# Reading a nanobody interface on an AFG1/ZapE family ATPase

Our target is an AFG1/ZapE family ATPase from Nocardia, and the sequence shown may be only one domain of it. The binder is a nanobody. Residues are numbered sequentially along each chain.

Target sequence: MGARSLRAIATDGGRLVIDFFALCGVPTSAADYVALAQRFQRWEIRDVPPLSEVPPDWAMRFVNVVDVLYDADRELSLVASSALGELLRGVPGVPDISRLASRLCELSQSSPEITR
Starting nanobody: QVQLQESGGGLVQAGGSLRLSCAASGRTFGIKEMGWFRQAPGTEREFVAAINRSGRVRYYADSVKGRFTISIDKAKNTVYLQMNSLKPEDTAVYYCAAFEDVLDTESSSYWGQGTQVTVSS

A model of the two together, with the target as the first chain:
């Protein structure tokens, strides 16, 4: 078992429901997220705060989660007070905020209009 | 340059369901995220749900999670909001929004005219 014991709200087959704090507010690694993404294809992260309101290492873990989910082509639902722009507003000291925004918008595609 | 057309609002009894639609037309290739906001009389507009272009990332306000589902038909540039288990507090004008730059929504957002949802007790 490669994944650590995280406090999920729910699991059922390929679905994971977990609070932001339980996922990013604890000492987890990118390897932990990779292992979870292998088990779970549909993710719901609840109680997602504006990232400016959390310690930078929690925000960086969230960046790592999104990178892993993007690379694994997983579905993601976020329960938050706002859509993406307000969630990411004013996040000092966290590199790669533009990459996080792109991953959540899927802007990493080289030519998004070619395939329709 | 982007036009948004909402439809599907109406009157429904508590516990009922409605499905809102928002079709985007015009220069839509730059849209990165679409969503729904609502405003009841005497309140500030509040976020309801949003979805990215692929449909793979979805956002929900805590007050609607588990009852509302947002989805997108990429080919039609149309976003849907399935509203189940409706409550009187869901009564509001629902506005569709589209964003071209999620990091600068003030200068890159488009809004529909709104559709009324009324939930009677």
């Amino acid at each position: 078992m490669g994944a650590r014991s995280l406090r999920a709200i729910a699991t059922d087959g390929g679905r994971l429901v977990i609070d932001f704090f339980a996922l990013c507010g604890v000492p987890t690694s990118a390897a932990d997220y990779v292992a979870l993404a292998q088990r779970f294809q549909r993710w719901e992260i609840r109680d997602v705060p504006p990232l400016s309101e959390v310690p930078p290492d929690w925000a960086m873990r969230f960046v790592n989660v999104v990178d892993v989910l993007y690379d694994a082509d997983r579905e993601l639902s976020l329960v938050a007070s706002s859509a993406l722009g307000e969630l990411l507003r004013g996040v000092p000291g966290v590199p790669d905020i533009s990459r996080l925004a792109s991953r959540l918008c899927e802007l990493s595609q080289s030519s998004p209009e070619i395939t329709r | 340059q982007v036009q948004l057309q909402e439809s599907g609002g109406g009157l429904v009894q508590a516990g009922g369901s409605l499905r809102l639609s928002c079709a985007a037309s015009g220069r839509t290739f730059g849209i990165k995220e679409m969503g729904w906001f609502r405003q009841a009389p005497g309140t500030e507009r509040e976020f309801v749900a949003a979805i990215n272009r692929s449909g793979r990332v979805r956002y929900y306000a805590d007050s609607v999670k588990g009852r509302f589902t947002i989805s997108i038909d990429k080919a039609k540039n149309t976003v849907y909001l399935q509203m189940n288990s409706l409550k009187p507090e869901d009564t509001a004008v629902y506005y569709c929004a589209a964003f071209e730059d999620v990091l600068d929504t003030e200068s890159s957002s488009y809004w529909g005219q709104g559709t009324q949802v009324t939930v009677s007790s």

None of these nanobodies has been made or tested; the structures are computed and every effect on binding is a prediction.

## The site

The target offers two kinds of surface. One is a strand, Glu75 to Val79, whose backbone pairs with the binder. The other is a largely greasy patch on helices, including Leu84, Leu88, Ala101, Leu104 and Cys105. Charged target residues, among them Glu44 and Asp73, sit around them.

In the starting model, CDR2 does much of the work. Arg56 and Arg58 pair with the strand through their backbones, and the Arg56 side chain forms a salt bridge with Asp73. Val57 and Tyr59 lie over target leucines. From CDR3, Val102 and Leu103 reach the helices. We change this template round by round, asking each time what the new side chain does.

## Val57Ile

The first mutation, in CDR2, is predicted to destabilize the complex by a large margin. The template stays as it is. Val57 rests against the target's Leu76 and Leu104; with Ile57 the model finds no reliable placement. Ile is only slightly larger than Val, so perhaps there is little spare room here.

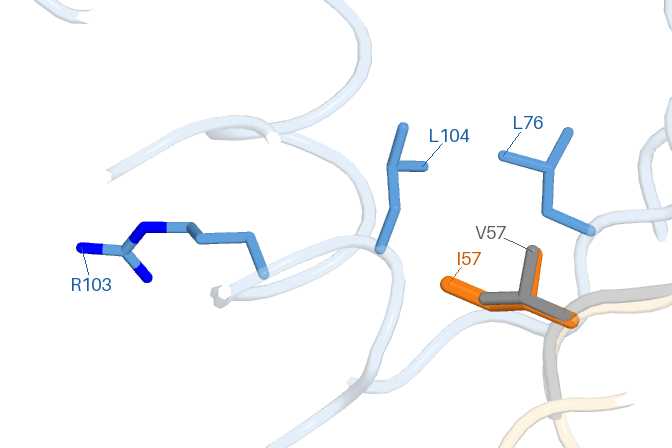
Val57Ile in close-up, with the old side chain in gray, the new one in orange and target residues Leu76, Arg103 and Leu104 in blue. Here and below, any dashes link polar atoms that lie close in one sampled model; the description keeps to bonds found in a majority of the models.

## Asn52Arg

Also in CDR2, this mutation brings a large predicted loss, and we keep the template. The Asn52 side chain hydrogen-bonds to the backbone of the target's Leu104 and touches Cys105. No dependable pose emerges for Arg52. A likely reason is that a long, charged side chain suits this mostly apolar surface badly.

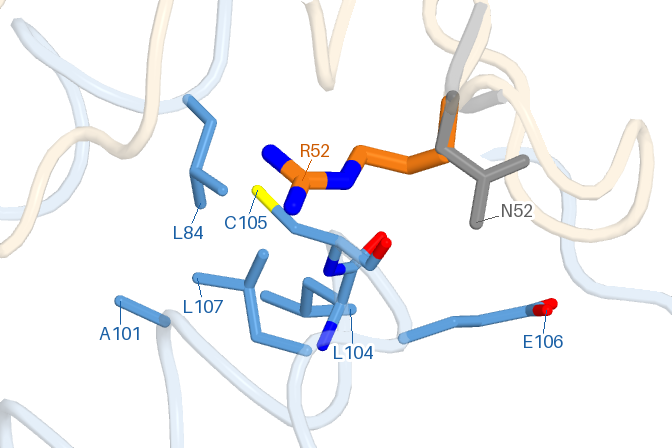
Asn52Arg laid onto the earlier design's pose, near target residues Leu84, Ala101, Leu104, Cys105, Glu106 and Leu107.

## Ser54Ile/Leu103Asn

This pair, one mutation in CDR2 and one in CDR3, is a much poorer predicted binder than the template, which survives again. Ser54 has no steady target contact, while Leu103 sits against Leu88 and Ala101. The variant's pose cannot be trusted. Polar Asn103 probably fits that greasy spot poorly, but the two changes come together and the blame can't be divided.

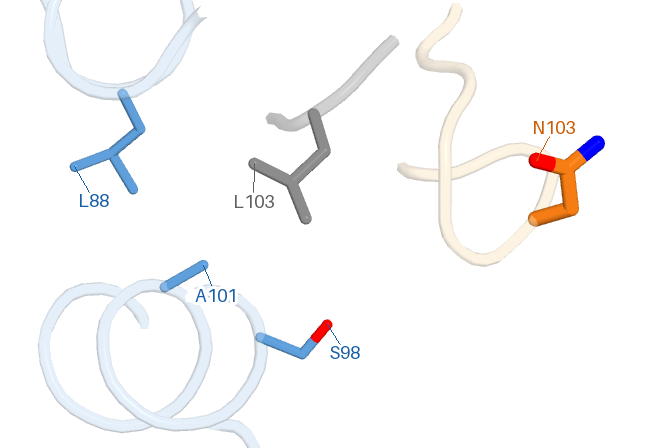
Leu103Asn laid onto the earlier design's pose, near target residues Leu88, Ser98 and Ala101.

## Ala50Leu/Thr105Asp

Computed binding goes down sharply for this CDR2 and CDR3 pair, so neither mutation is kept. Both original residues sit at the margins: Ala50 grazes the target's Ala83, and Thr105 grazes Glu86 and Arg89. The new pose is unreliable. Asp105 would sit near both a negative and a positive residue, so charge alone doesn't settle the cause.

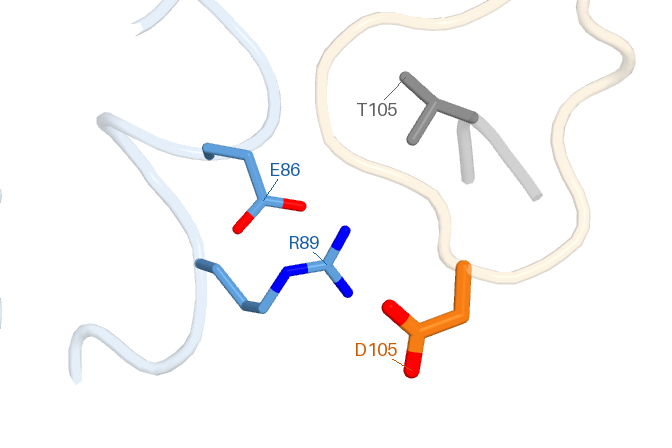
Thr105Asp laid onto the earlier design's pose, near target residues Glu86 and Arg89.

## Asn52Met/Tyr59Leu

Two CDR2 mutations together are predicted to stabilize the complex by a large margin, and this pair becomes the new template. Asn52 gives up its hydrogen bond to the Leu104 backbone; Met52 instead covers Leu84, Leu104 and Cys105. Tyr59 touches Leu78 and Leu84, whereas Leu59 keeps only Leu78. The apolar match at position 52 is a plausible source of the gain, but this round can't separate the two.

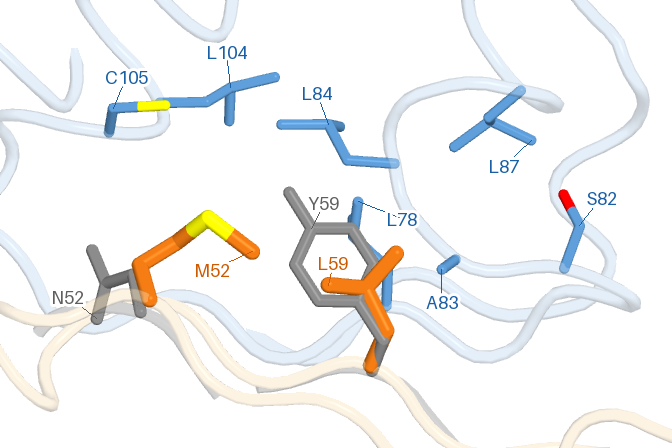
Asn52Met/Tyr59Leu in close-up, with target residues Leu78, Ser82, Ala83, Leu84, Leu87, Leu104 and Cys105.

## Glu33Ser/Arg58Thr

Here we touch CDR1 and CDR2 at once, and the prediction is a large loss. The template holds. The Glu33 side chain hydrogen-bonds to the backbone of the target's Leu84; Ser33 makes no steady contact. Thr58 keeps the backbone pairing with Leu76 and Leu78 and adds a hydrogen bond to Ser77. Leu59 even gains neighbors. The lost Glu33 bond may matter most, though the pair leaves that open.

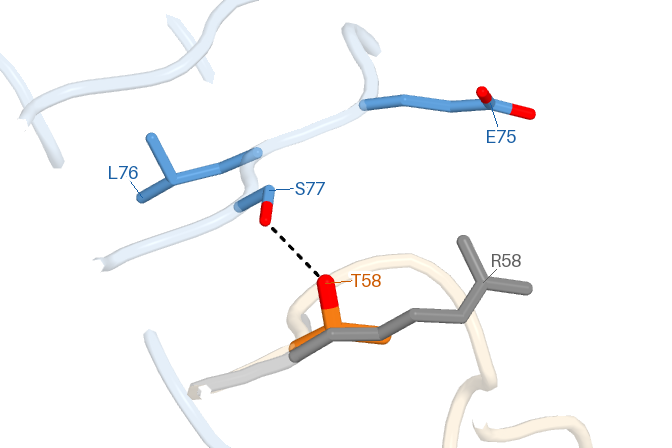
Arg58Thr in close-up, with target residues Glu75, Leu76 and Ser77.

## Gly55Tyr/Arg58Lys

Another double mutation, both in CDR2, is predicted to destabilize the complex strongly, and it is dropped. Yet the listed contacts hardly move. Neither Gly55 nor Tyr55 holds the target steadily, and Lys58 retains both backbone bonds and the positive charge of Arg58. The contacts simply don't explain this result.

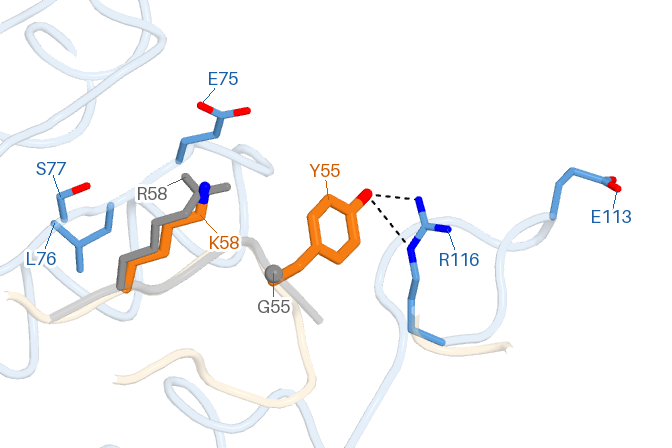
Arg58Lys/Gly55Tyr in close-up, with target residues Glu75, Leu76, Ser77, Glu113 and Arg116.

## Arg56His/Thr105Gln

What happens when contacts increase? For this CDR2 and CDR3 pair, computed binding still falls a long way, and the template is unchanged. His56 keeps the backbone bond with Leu76 and adds hydrogen bonds to the backbones of Ser108 and Gln109. Gln105 now rests against Gly85, where Thr105 merely brushes Arg89. More contacts, poorer prediction: the model gives us no clear reason.

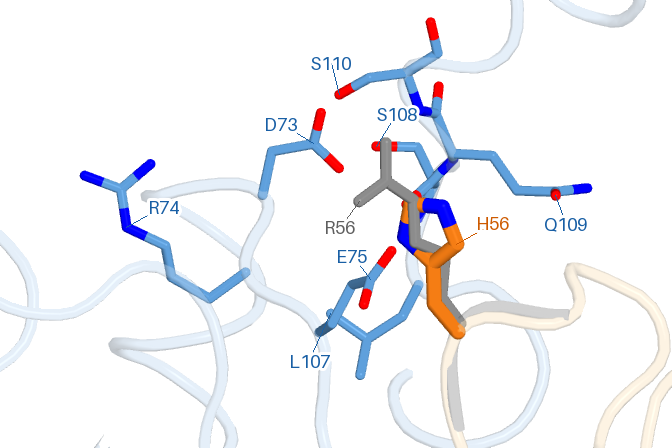
Arg56His in close-up, with target residues Asp73, Arg74, Glu75, Leu107, Ser108, Gln109 and Ser110.

## Ser54Asn

This single CDR2 mutation leaves predicted binding about level, so the template is retained. Ser54 lies lightly near the target's Cys105 and Leu107; Asn54 moves against Glu106 instead. One small polar residue replaces another at a lightly used position, which fits the near-tie.

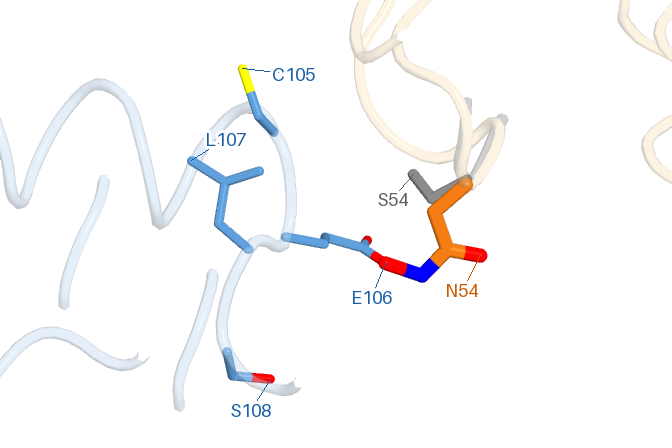
Ser54Asn in close-up, with target residues Cys105, Glu106, Leu107 and Ser108.

## Glu33Tyr

Back to CDR1, this time with one mutation alone. It is a poorer predicted binder, and Glu33 stays. Tyr33 lies against Leu84 but loses the side-chain hydrogen bond to that residue's backbone. Phe37 and Leu59 pick up apolar contacts, while Phe47 lets go of Ser81. The added greasy contact apparently doesn't repay the lost polar one.

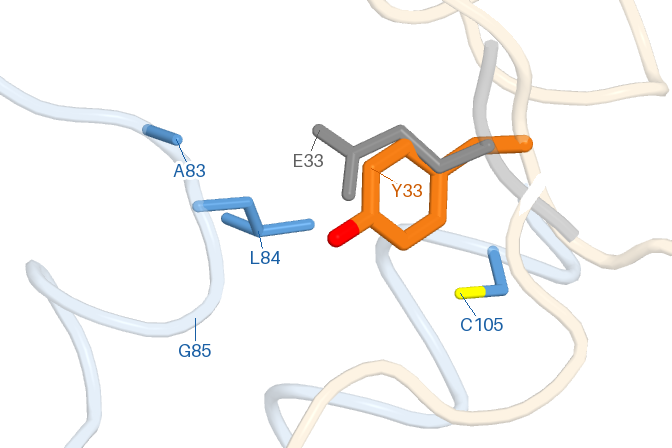
Glu33Tyr in close-up, with target residues Ala83, Leu84, Gly85 and Cys105.

## Leu59Arg

At this CDR2 position, Arg brings a large predicted loss, and the template keeps its Leu. Leu59 sits on the target's Leu78, with Ala83 and Leu84 nearby. The model no longer offers a placement we can rely on. A positive charge among these apolar neighbors is the likely problem.

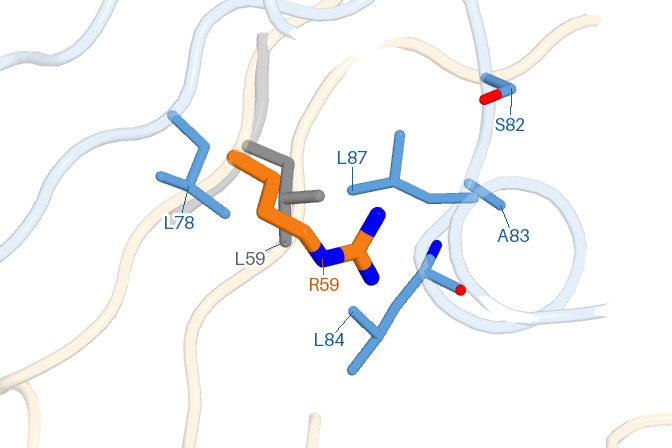
Leu59Arg in close-up, with target residues Leu78, Ser82, Ala83, Leu84 and Leu87.

## Val102Asp

Now CDR3: the mutation is predicted to destabilize the complex greatly and is not carried forward. Val102 nestles against Leu84 and Cys105. Asp102 loses both, grazing only Ser98, and the whole pose shifts. Negative charge is probably unwelcome on this apolar ground.

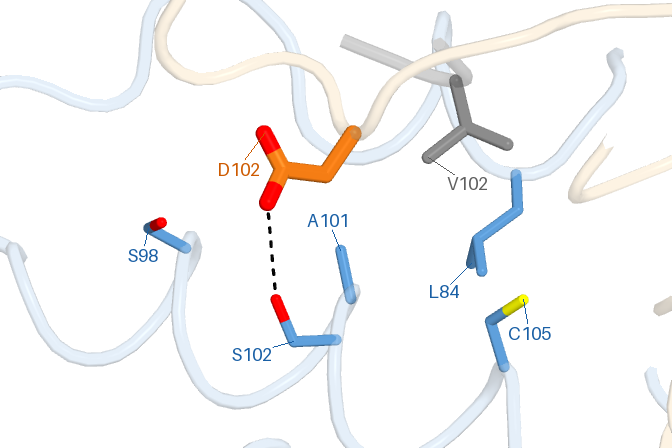
Val102Asp in close-up, with target residues Leu84, Ser98, Ala101, Ser102 and Cys105.

## Leu59Ile

A subtle swap, one isomer for another, and a predicted gain: Ile59 enters the template. Leu59 touches only Leu78, while Ile59 reaches Leu78, Ala83 and Leu84. Nearby, Arg56 gains a hydrogen bond to Ser108. The branched apolar shape seems to fill this spot better.

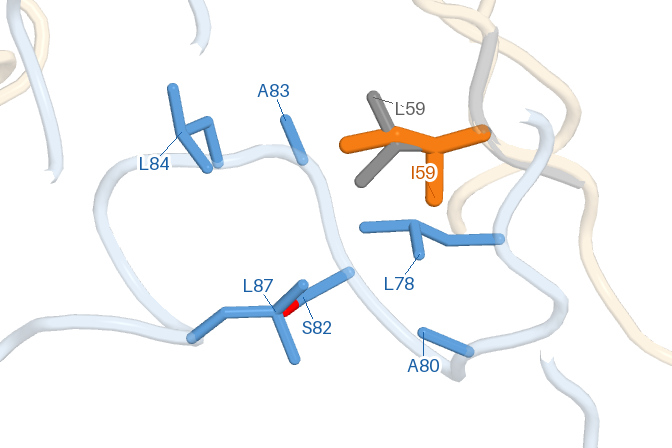
Leu59Ile in close-up, with target residues Leu78, Ala80, Ser82, Ala83, Leu84 and Leu87.

## Ile59Tyr/Leu103Gly

This round restores the original Tyr at 59 and strips the side chain from 103 in CDR3. Predicted binding drops heavily, and the template stands. Ile59 covers Leu78, Ala83 and Leu84; Leu103 covers Leu88, Ser98 and Ala101. The variant has no trustworthy pose. Gly103 has no side chain to cover its patch, a likely cost, but Tyr59 may contribute too.

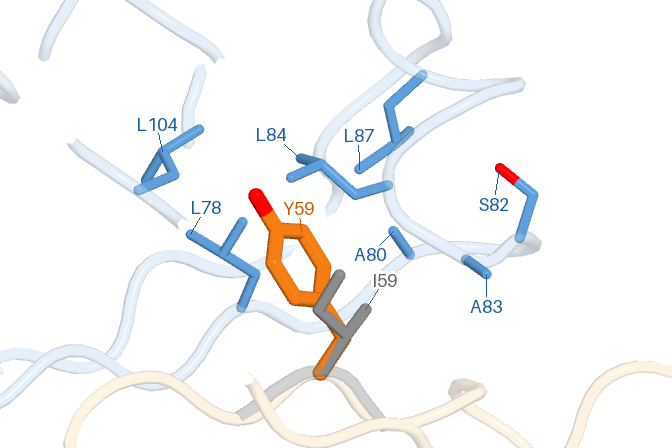
Ile59Tyr laid onto the earlier design's pose, near target residues Leu78, Ala80, Ser82, Ala83, Leu84, Leu87 and Leu104.

## Val57Tyr/Phe99Leu

With one mutation in CDR2 and one in CDR3, we get a far poorer predicted binder, and both are set aside. Val57 touches Leu76, Leu104 and Leu107; Tyr57 loses Leu107. Ser54 also loses its hydrogen bond to the Leu107 backbone. Residue 99 has no steady target contact either way. Tyr57's bulk may disturb this edge, though Phe99Leu can't be excluded.

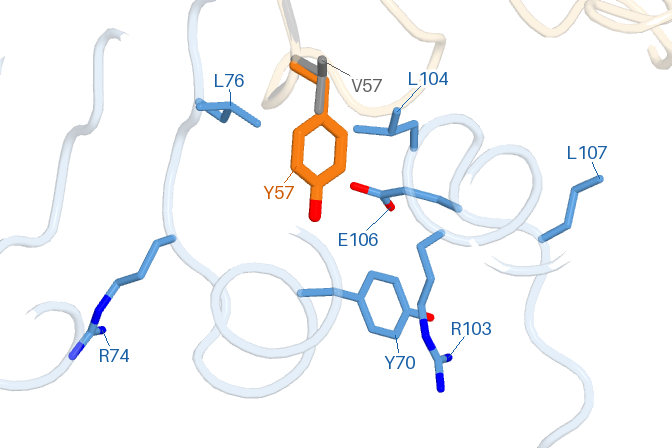
Val57Tyr in close-up, with target residues Tyr70, Arg74, Leu76, Arg103, Leu104, Glu106 and Leu107.

## Arg58Gly/Leu103Phe

The next pair, again CDR2 with CDR3, gives a predicted loss, and the template remains. Gly58 keeps both backbone bonds to the strand. Phe103 exchanges Ser98 for Ile97 while holding Leu88 and Ala101. Elsewhere, Val102 loses Cys105 and Arg56 loses its bond to Ser108. Those losses may contribute, but the pair doesn't tell us which mutation causes them.

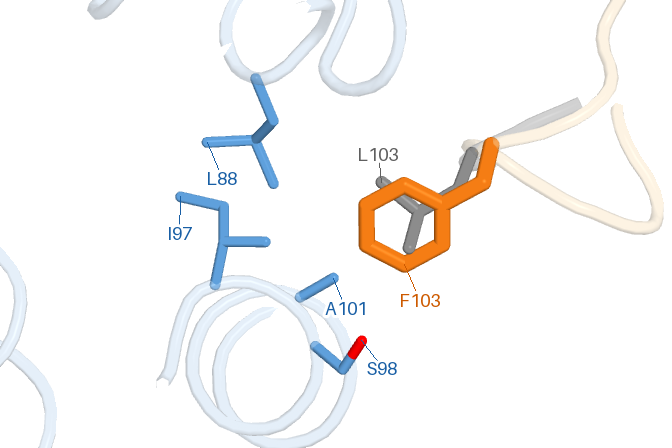
Leu103Phe in close-up, with target residues Leu88, Ile97, Ser98 and Ala101.

## Glu33Thr/Val57Leu

Joining CDR1 and CDR2 mutations produces a large predicted loss, so the template carries on unaltered. Thr33 drops the hydrogen bond to the Leu84 backbone. Leu57 gains Leu78 but gives up Leu107, and Arg56 turns from Ser108 toward Tyr70. The missing Glu33 bond is a reasonable suspect, with Leu57 a possible accomplice.

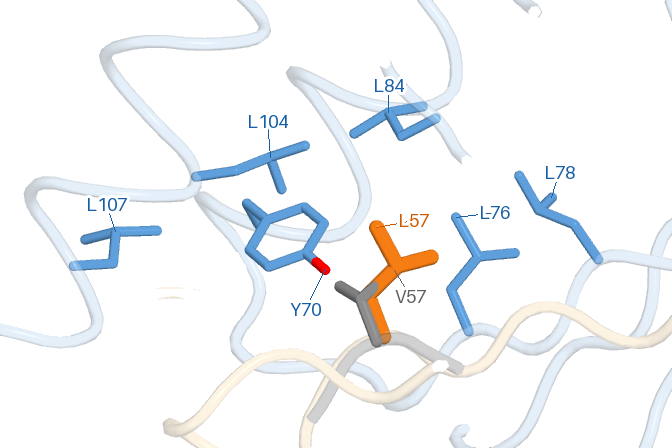
Val57Leu in close-up, with target residues Tyr70, Leu76, Leu78, Leu84, Leu104 and Leu107.

## Arg58Gly

Taken alone, this CDR2 mutation is predicted to weaken binding, and Arg58 is kept. The backbone bonds to Leu76 and Leu78 are the same before and after. So the Arg side chain appears to matter in some way the contacts don't reveal.

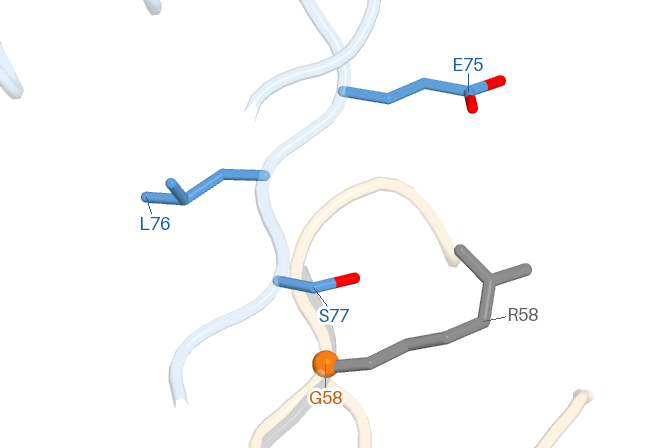
Arg58Gly in close-up, with target residues Glu75, Leu76 and Ser77.

## The best design

The best predicted binder is therefore the starting nanobody with Asn52Met and Tyr59Ile, a large computed gain over where we began.

Final nanobody: QVQLQESGGGLVQAGGSLRLSCAASGRTFGIKEMGWFRQAPGTEREFVAAIMRSGRVRIYADSVKGRFTISIDKAKNTVYLQMNSLKPEDTAVYYCAAFEDVLDTESSSYWGQGTQVTVSS

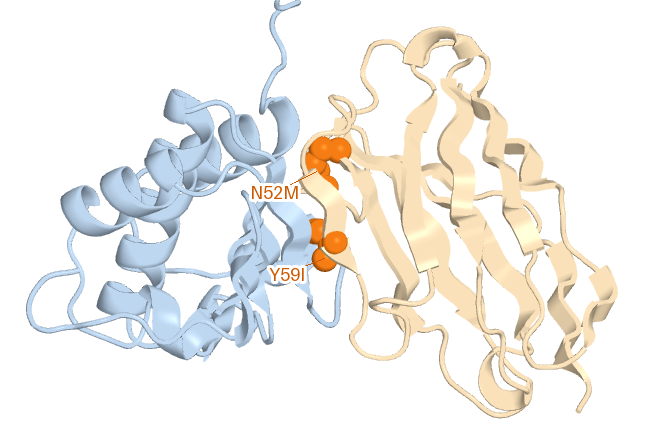
The whole final complex, with the target in pale blue, the binder in pale orange and the side chains that differ from the start as orange spheres.

## What this target wants from a binder

The predictions favor apolar side chains over the helical patch. At 59, Ile is preferred to Leu, and Arg is strongly disfavored; Tyr appears only in less favored designs, but never as an isolated change. At 52, Met belongs to the strongly improved pair, though its own share is unknown, while Arg fares badly. Keep Val102, since Asp there is costly. Leu103 also looks worth keeping, although Asn, Gly and Phe were all tried alongside other mutations.

Val57 seems closely fitted. Ile alone is much worse, and Leu and Tyr appear in losing pairs, so avoid extra bulk.

Polar groups earn their place where they have a partner. Glu33 bonds to the Leu84 backbone; Tyr alone is worse, and Ser and Thr lose that bond within poorer pairs. Arg56 bridges to Asp73 in the final model and is best left alone, though His was tested only in company. Keep Arg58 as well: Gly alone costs predicted binding, even with the strand pairing intact.

Position 54 looks tolerant of a small polar residue, Ser or Asn. Above all, avoid placing charge on the greasy patch, and don't count contacts as proof: several variants here keep or gain them and are still predicted to bind less well.